Exploring a small helical binder against a PaaI family thioesterase

The surface that the binder covered lay on a PaaI family thioesterase from Nitratireductor sp. It was built mostly from helices, with loops and strands at its borders, and it mixed methionines, a tryptophan and a pair of glycines with polar and charged side chains. The binder was a minibinder of 65 residues.

Target sequence: MKNSLEGAAFKIPDTPMRRWLQFDATEQPDVFRMTFDDRHIGNPFIRALHGGVVGSMVEMSAEMLVRSLAQPGQSVELVSSAIDYIRVTKDVDLFARPALVRQGRRLVFAEVWCWQDSEELPVARGNCTIRIF

Starting binder: VEFSLDEYFYYLLNFKIYFLPKIKDKKVKKKARILSNKIMYASDEKEVSKYFGELIELIDDYLSQ

Predicted starting complex, target first:
Amino acid sequence: MKNSLEGAAFKIPDTPMRRWLQFDATEQPDVFRMTFDDRHIGNPFIRALHGGVVGSMVEMSAEMLVRSLAQPGQSVELVSSAIDYIRVTKDVDLFARPALVRQGRRLVFAEVWCWQDSEELPVARGNCTIRIF
Amino acid sequence: VEFSLDEYFYYLLNFKIYFLPKIKDKKVKKKARILSNKIMYASDEKEVSKYFGELIELIDDYLSQ
Repeated sequence: MKNSLEGAAFKIPDTPMRRWLQFDATEQPDVFRMTFDDRHIGNPFIRALHGGVVGSMVEMSAEMLVRSLAQPGQSVELVSSAIDYIRVTKDVDLFARPALVRQGRRLVFAEVWCWQDSEELPVARGNCTIRIF
Repeated sequence: VEFSLDEYFYYLLNFKIYFLPKIKDKKVKKKARILSNKIMYASDEKEVSKYFGELIELIDDYLSQ
């Protein structure tokens, strides 16, 4: 199944959380970026990103993928997520690539890989279950 | 406004990571998850404050039992 994120018409909702996270699209249609700010730090001693920030990047990226699959007027709702924190994060931008694992009638299963320096050296991986209704 | 947006989201993210998974009451946990999502995708700052307030009340009631 092809990823609908490649369409030109989809726009990320402008919400307080999007602005706070500094979550944006990139030139690659299936890659999202969190532009780093000090507000995203969870551990000030090593200056690592808050685990919840990384988790939100996973969840928001998956929701953008699923919103791109939904028909106009449909809603999406995160049902569950599970996140593996693979490497210690740094005080720099965070990238995420959501991918469709399976699209059922009402449930979409997505995985998300997150990285900072290189996609080959991921910092996190997550699975999201998202309902379309 | 009782909290700044930075405080609302910092507290929300801590709640989602450390508290929400530990809620045993299935009805409360579901409501907490729904409210957390409403805060995450609130359309403006007034909605953030409103839904955060609702989440606090839900958790206060839960912990009072």

All structures and effects described here came from computed assessments of the interface, and none from experiment.

At the start, the binder's first helix lay along the target's P16, M17, W20 and the stretch from H50 to V53, and its K16 formed a salt bridge with the target's E59. Its second helix reached the target's M17, S56, M60 and E63. Each round mutated the current lead, initially this starting binder, and was compared with it.

Round 1. With L13->H and N14->L, both in the binder's first helix, predicted affinity was far lower. L13 had rested against the target's W20, G52 and V53. Histidine kept those neighbors, added M17 and H50, and hydrogen-bonded to S56, but it brought a polar ring into largely nonpolar surroundings. Leucine at 14 still touched the target's H50 but could not make asparagine's hydrogen bond to it. Either mutation could have been costly, and neither was kept.

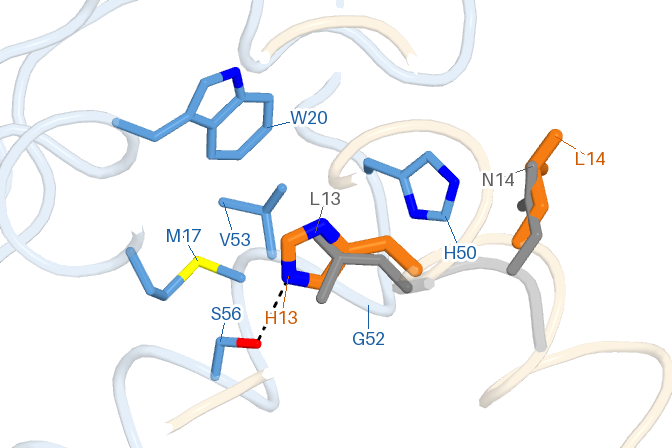
L13->H and N14->L near the target's W20, H50, G52 and S56, with old side chains in gray, new ones in orange and target residues in blue. Only one of the repeated predictions is pictured each time, with dashes for its possible hydrogen bonds; the text goes by what most predictions agree on, which may be fewer bonds.

Round 2. R33->Q in the second helix and A42->P in the loop after it were predicted to destabilize the complex severely. R33 had only grazed the target's L78 and V79, and glutamine made no lasting contact. Position 42 stayed at the fringe, near the target's T15. Elsewhere, the binder's D6 switched to a backbone hydrogen bond with the target's W20, and E45 replaced V48 against the target's P16. Proline restricts the backbone and may have shifted the binder, though it was never tried alone. The lead was unchanged.

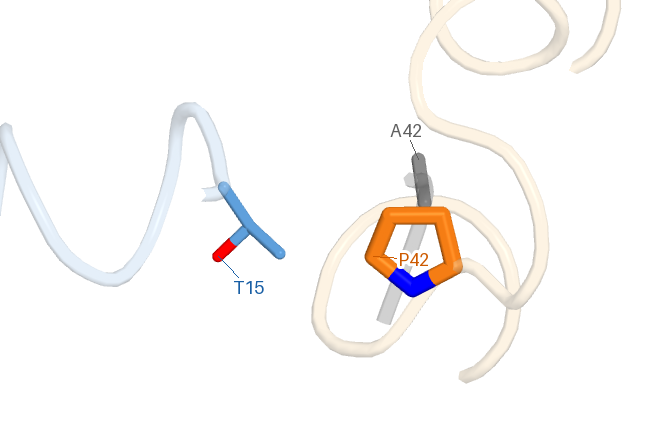
A42->P beside the target's T15, with the old binder laid onto the new pose.

Round 3. L13->F with M40->L left computed binding about where it was. Phenylalanine retained leucine's contacts and extended to the target's M17 and H50. In the second helix, leucine at 40 held on to the target's M17 but lost S56, while the binder's I17 slipped off the target's G52. Gains and losses may have canceled, and the pair was set aside.

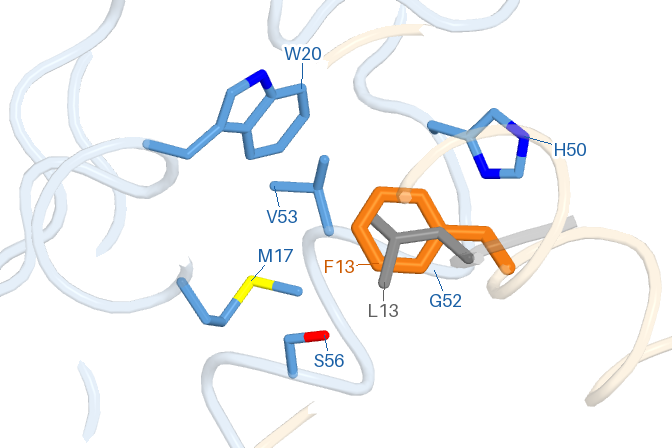
L13->F among the target's M17, W20, H50, G52 and V53.

Round 4. The combination of D6->N and L13->H was predicted to impair binding. Asparagine preserved the first helix's hydrogen bond to the target's W20, and histidine again bonded to the target's S56. Since the contact at 6 survived, the likelier cost was burying a polar ring beside the target's W20 and V53, although the loss of aspartate's charge could not be excluded. Both mutations were dropped.

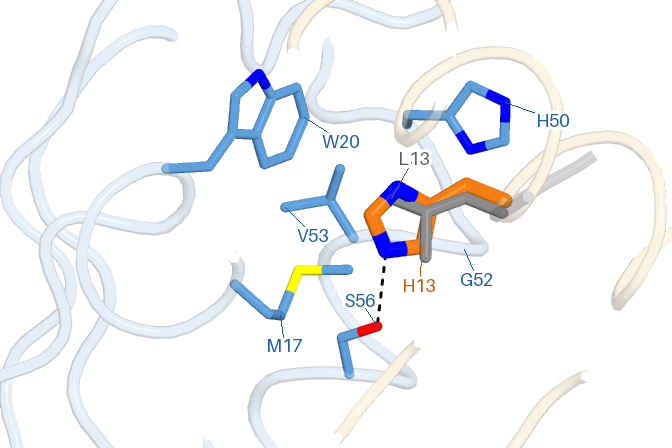
L13->H with the target's M17, W20, V53 and S56.

Round 5. Predicted affinity was essentially unchanged by Y41->M and S43->M. At the end of the second helix, Y41 had leaned on the target's M60 and E63 and hydrogen-bonded to the latter. Methionine kept only the touch on E63. In the following loop, S43 had skimmed the target's D14 and P16, whereas methionine settled against T15, perhaps making up the difference. The lead stayed as it was.

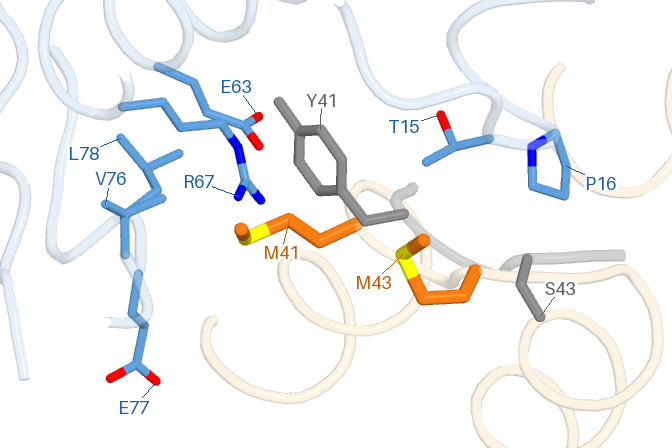
Y41->M and S43->M near the target's T15, P16 and E63.

Round 6. N14->S with D60->K was predicted to stabilize the complex. Serine made a hydrogen bond to the target's H50, as asparagine had, with a shorter side chain. Position 60, in the binder's third helix, had no persistent contact with the target before or after its charge was reversed. The contacts did not explain the gain or show which mutation supplied it. Both were carried forward in the new lead.

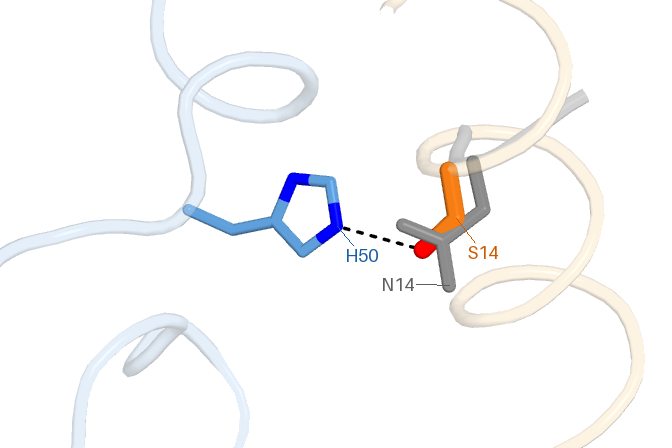
N14->S next to the target's H50.

Round 7. On its own, L13->V was predicted to improve binding. Valine kept leucine's contacts with the target's W20, G52 and V53 and added H50, and the binder's K16 gained a hydrogen bond to the target's S56. Glycine has no side chain, so a helix can approach it closely, and a compact nonpolar residue plausibly let this one seat better. V13 joined the current lead.

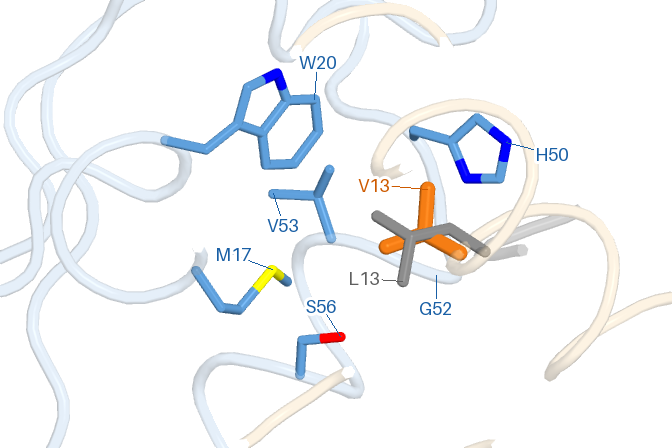
L13->V facing the target's W20, H50, G52 and V53.

Round 8. Computed binding went down sharply with D6->E and S14->L. The longer glutamate kept the hydrogen bond to the target's W20 and reached R39 for a salt bridge, and the binder's N37 came against the target's L78. However, leucine gave up the hydrogen bond to the target's H50, and the binder's Y10 and I17 lost the target's H50 and G52, respectively. As in round 1, leucine at 14 accompanied a large loss, making it the main suspect. The pair was discarded.

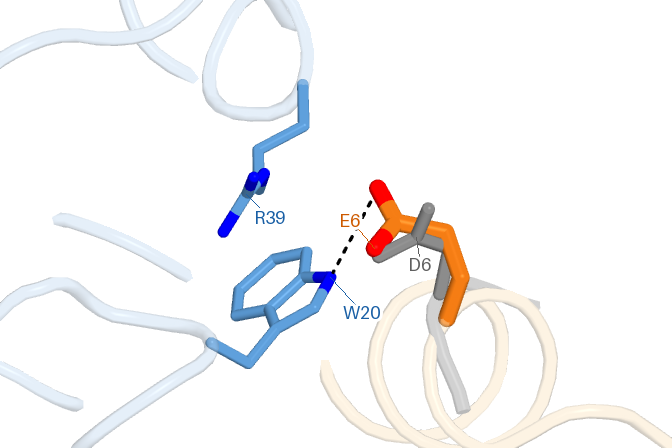
D6->E with the target's W20 and R39.

Round 9. The binder carrying I17->R and R33->Q was predicted to bind more tightly. In the first helix, arginine covered the same target residues as isoleucine had in the current lead: G51, G52 and Y85. Its long stem and flat charged tip can suit exposed backbone and an aromatic ring. Glutamine at 33 brushed the target's L78, V79 and S80, where arginine had brushed only V79, and the binder's Y41 gained the target's R67. The credit could not be divided, and both mutations entered the lead. Glutamine's presence here also pointed toward proline as the trouble in round 2.

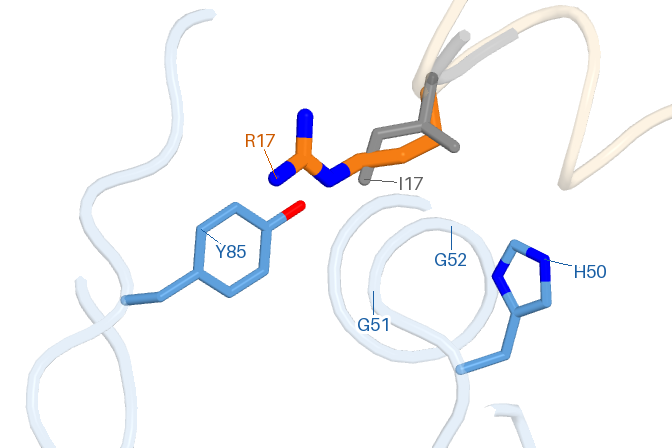
I17->R by the target's G51, G52 and Y85.

Round 10. Predicted affinity was lower after D6->T and Y41->L. Threonine lost the hydrogen bond to the target's W20 and hardly met it. Leucine gave up tyrosine's contact with the target's M60 and its hydrogen bond to E63, remaining only loosely near T15, E63 and R67. Both helices thus lost a polar attachment at once, which may have accounted for the decline. Neither mutation was retained.

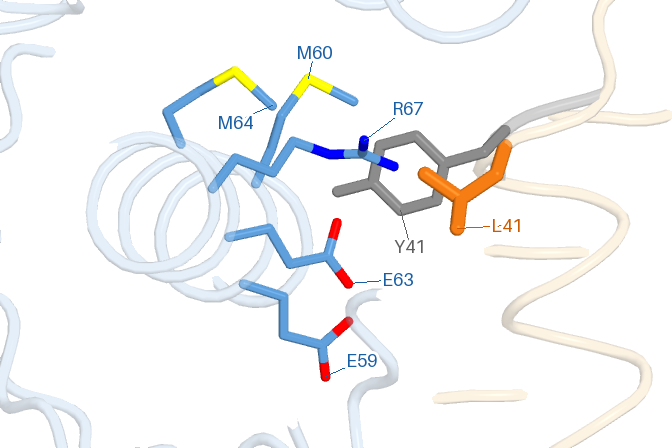
Y41->L near the target's M60, E63 and R67.

Round 11. F9->I and V13->T, a turn apart on the first helix, were predicted to impair binding greatly. Isoleucine kept the target's M17 and W20 but lost P16. Threonine, much like valine in shape but bearing a hydroxyl, held only the target's G52 and let go of W20, H50 and V53. The binder's Y41 also came away from the target's M60 and R67. A weakened nonpolar core was the likely cause, and the lead stood.

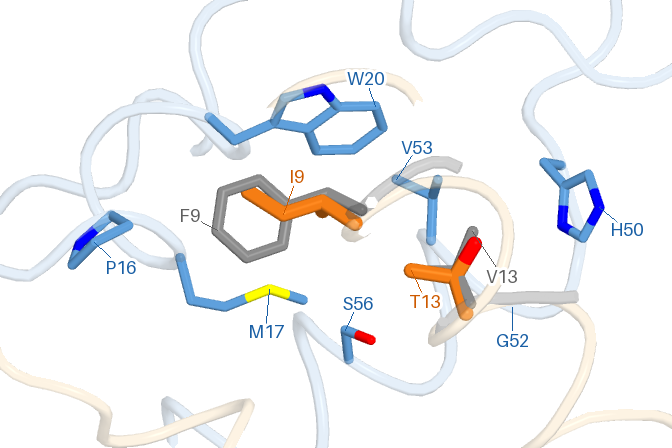
V13->T and F9->I with the target's P16, M17, W20, G52 and V53.

Round 12. The single mutation I34->L made no appreciable difference to computed binding. Either side chain, on the binder's second helix, made only glancing contact with the target's E77. Exchanging similar residues at the rim apparently mattered little, and I34 remained.

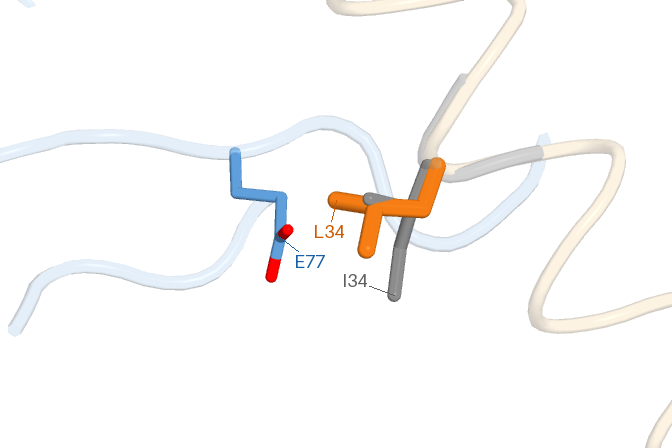
I34->L beside the target's E77.

Round 13. With D6->W and F9->I, the design was predicted to bind more weakly. Tryptophan lay against the target's R19 and W20 but lacked aspartate's hydrogen bond. Isoleucine this time reached the same target residues as phenylalanine: P16, M17 and W20. The binder's R17 and M40 gained the target's H50 and M60, respectively, yet its V13 lost H50 and V53, and its Y41 lost the bond to E63. The new shapes may have unsettled the helix, and they were not kept.

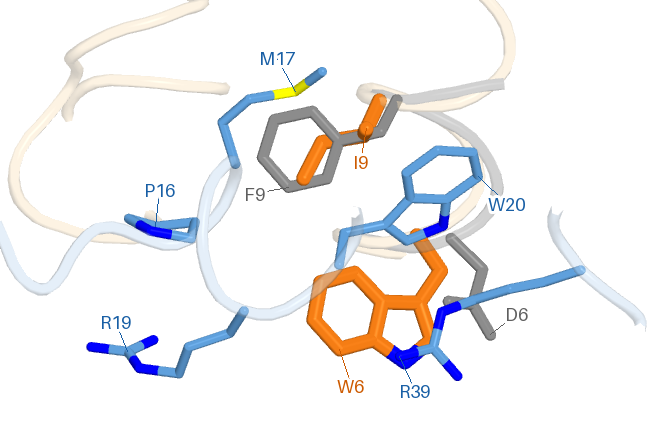
F9->I and D6->W around the target's P16, M17, R19 and W20.

Round 14. D6->Y together with Y41->W was predicted to destabilize the complex. Tyrosine at 6 traded the hydrogen bond to the target's W20 for contact with W20 and R39. Tryptophan at 41 preserved all of tyrosine's interactions and spread to the target's P13 and M64. Broader coverage was evidently not enough, and the missing bond at 6, shared with rounds 10 and 13, offered one possible reason. The current lead remained in place.

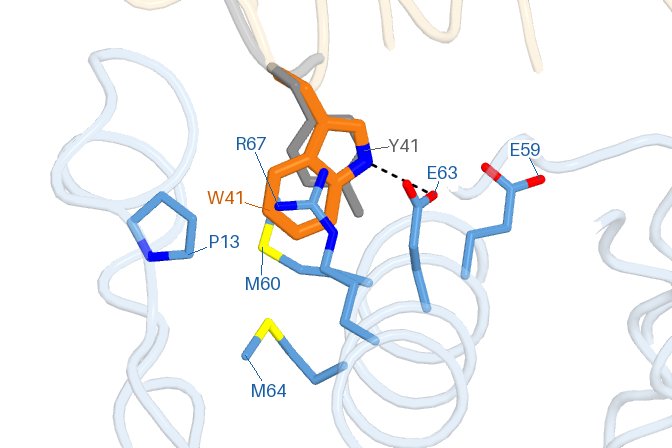
Y41->W among the target's P13, M60, E63, M64 and R67.

Round 15. Y41->H alone was predicted to leave binding much the same. Histidine kept the hydrogen bond to the target's E63 but shed the close fit against M60, E63 and R67, and the binder's M40 lost the target's S56. Tyrosine's full reach therefore seemed dispensable. With no gain, Y41 stayed.

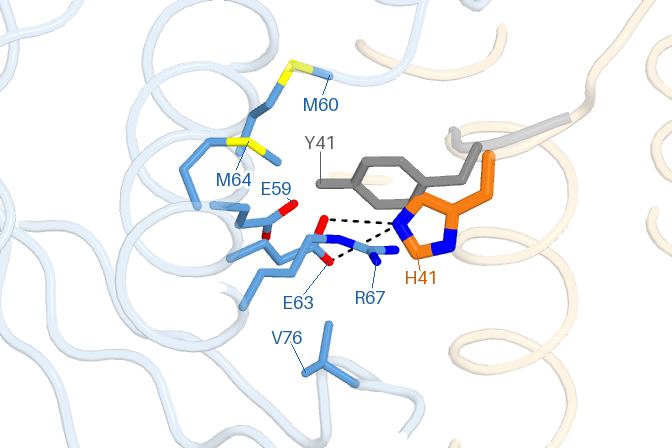
Y41->H near the target's M60, E63 and R67.

Round 16. Computed binding held roughly steady with Y10->F and D44->E. Phenylalanine met the target's H50 as tyrosine had, suggesting that the first helix did not need this hydroxyl. Either acid at loop position 44 just skirted the target's P16. The binder's Y41 lost its bond to the target's E63 and its contact with R67, so that bond also appeared optional. The pair was not adopted.

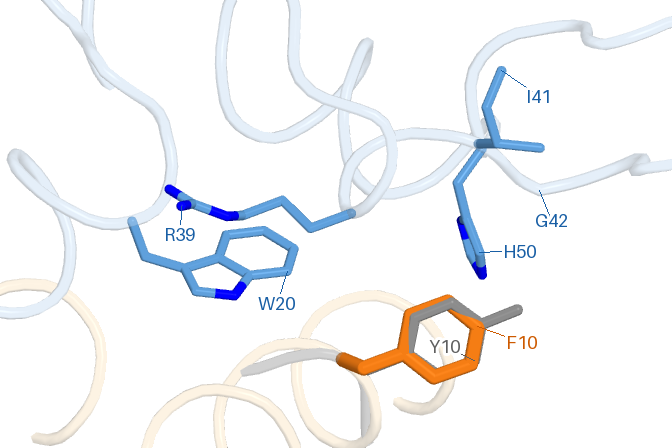
Y10->F with the target's H50 and nearby W20, R39 and I41.

Round 17. Predicted affinity was about the same with D6->S. Serine reproduced aspartate's hydrogen bond to the target's W20. Because this mutation came alone, it indicated that a negative charge was unnecessary there. The lead kept D6.

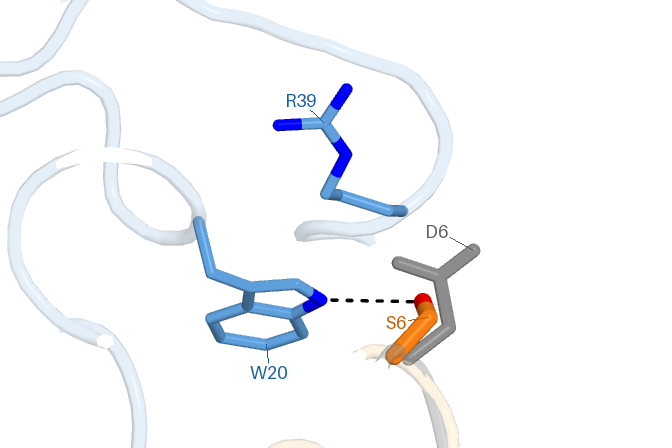
D6->S by the target's W20 and R39.

The best design overall was the one from round 9, carrying L13->V, N14->S, I17->R, R33->Q and D60->K. It was predicted to bind far more tightly than the starting binder, with a confidently modelled interface.

Final binder: VEFSLDEYFYYLVSFKRYFLPKIKDKKVKKKAQILSNKIMYASDEKEVSKYFGELIELIKDYLSQ

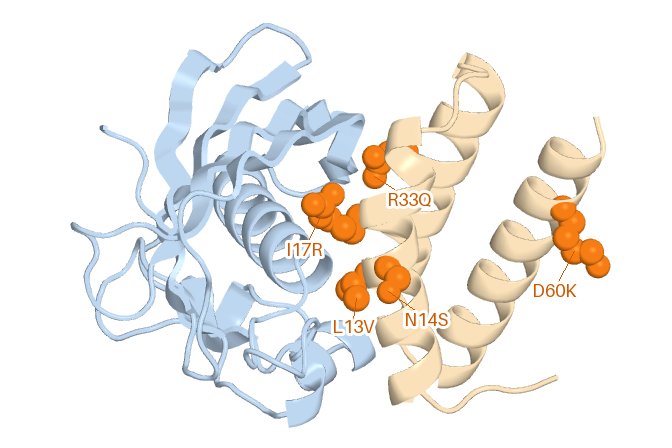
The whole final complex, with the target in pale blue, the binder in pale orange and side chains that differ from the start as orange spheres.

Taken together, the predictions favored a nonpolar core on the binder's first helix: F9 against the target's P16, M17 and W20, and a compact valine at 13 against its W20, H50, G52 and V53. Around that core they favored small hydrogen-bonding side chains, aspartate or serine at 6 for the target's W20 and serine at 14 for its H50, with an aromatic ring at 10 also meeting H50. The binder's K16, never varied, paired with the target's S56 and E59, while arginine at 17 suited the target's G51, G52 and Y85.

On the second helix, N37 bonded to the backbone of the target's L78, M40 covered the target's M17 and S56, and position 41 faced its E63, accepting tyrosine or histidine. The predictions argued against histidine or threonine at 13, leucine at 14, isoleucine at 9, proline at 42 and residues at 6 that lost the hydrogen bond, although each was tested only alongside another mutation. Overall, they favored a close nonpolar fit flanked by hydrogen bonds over simply adding bulk.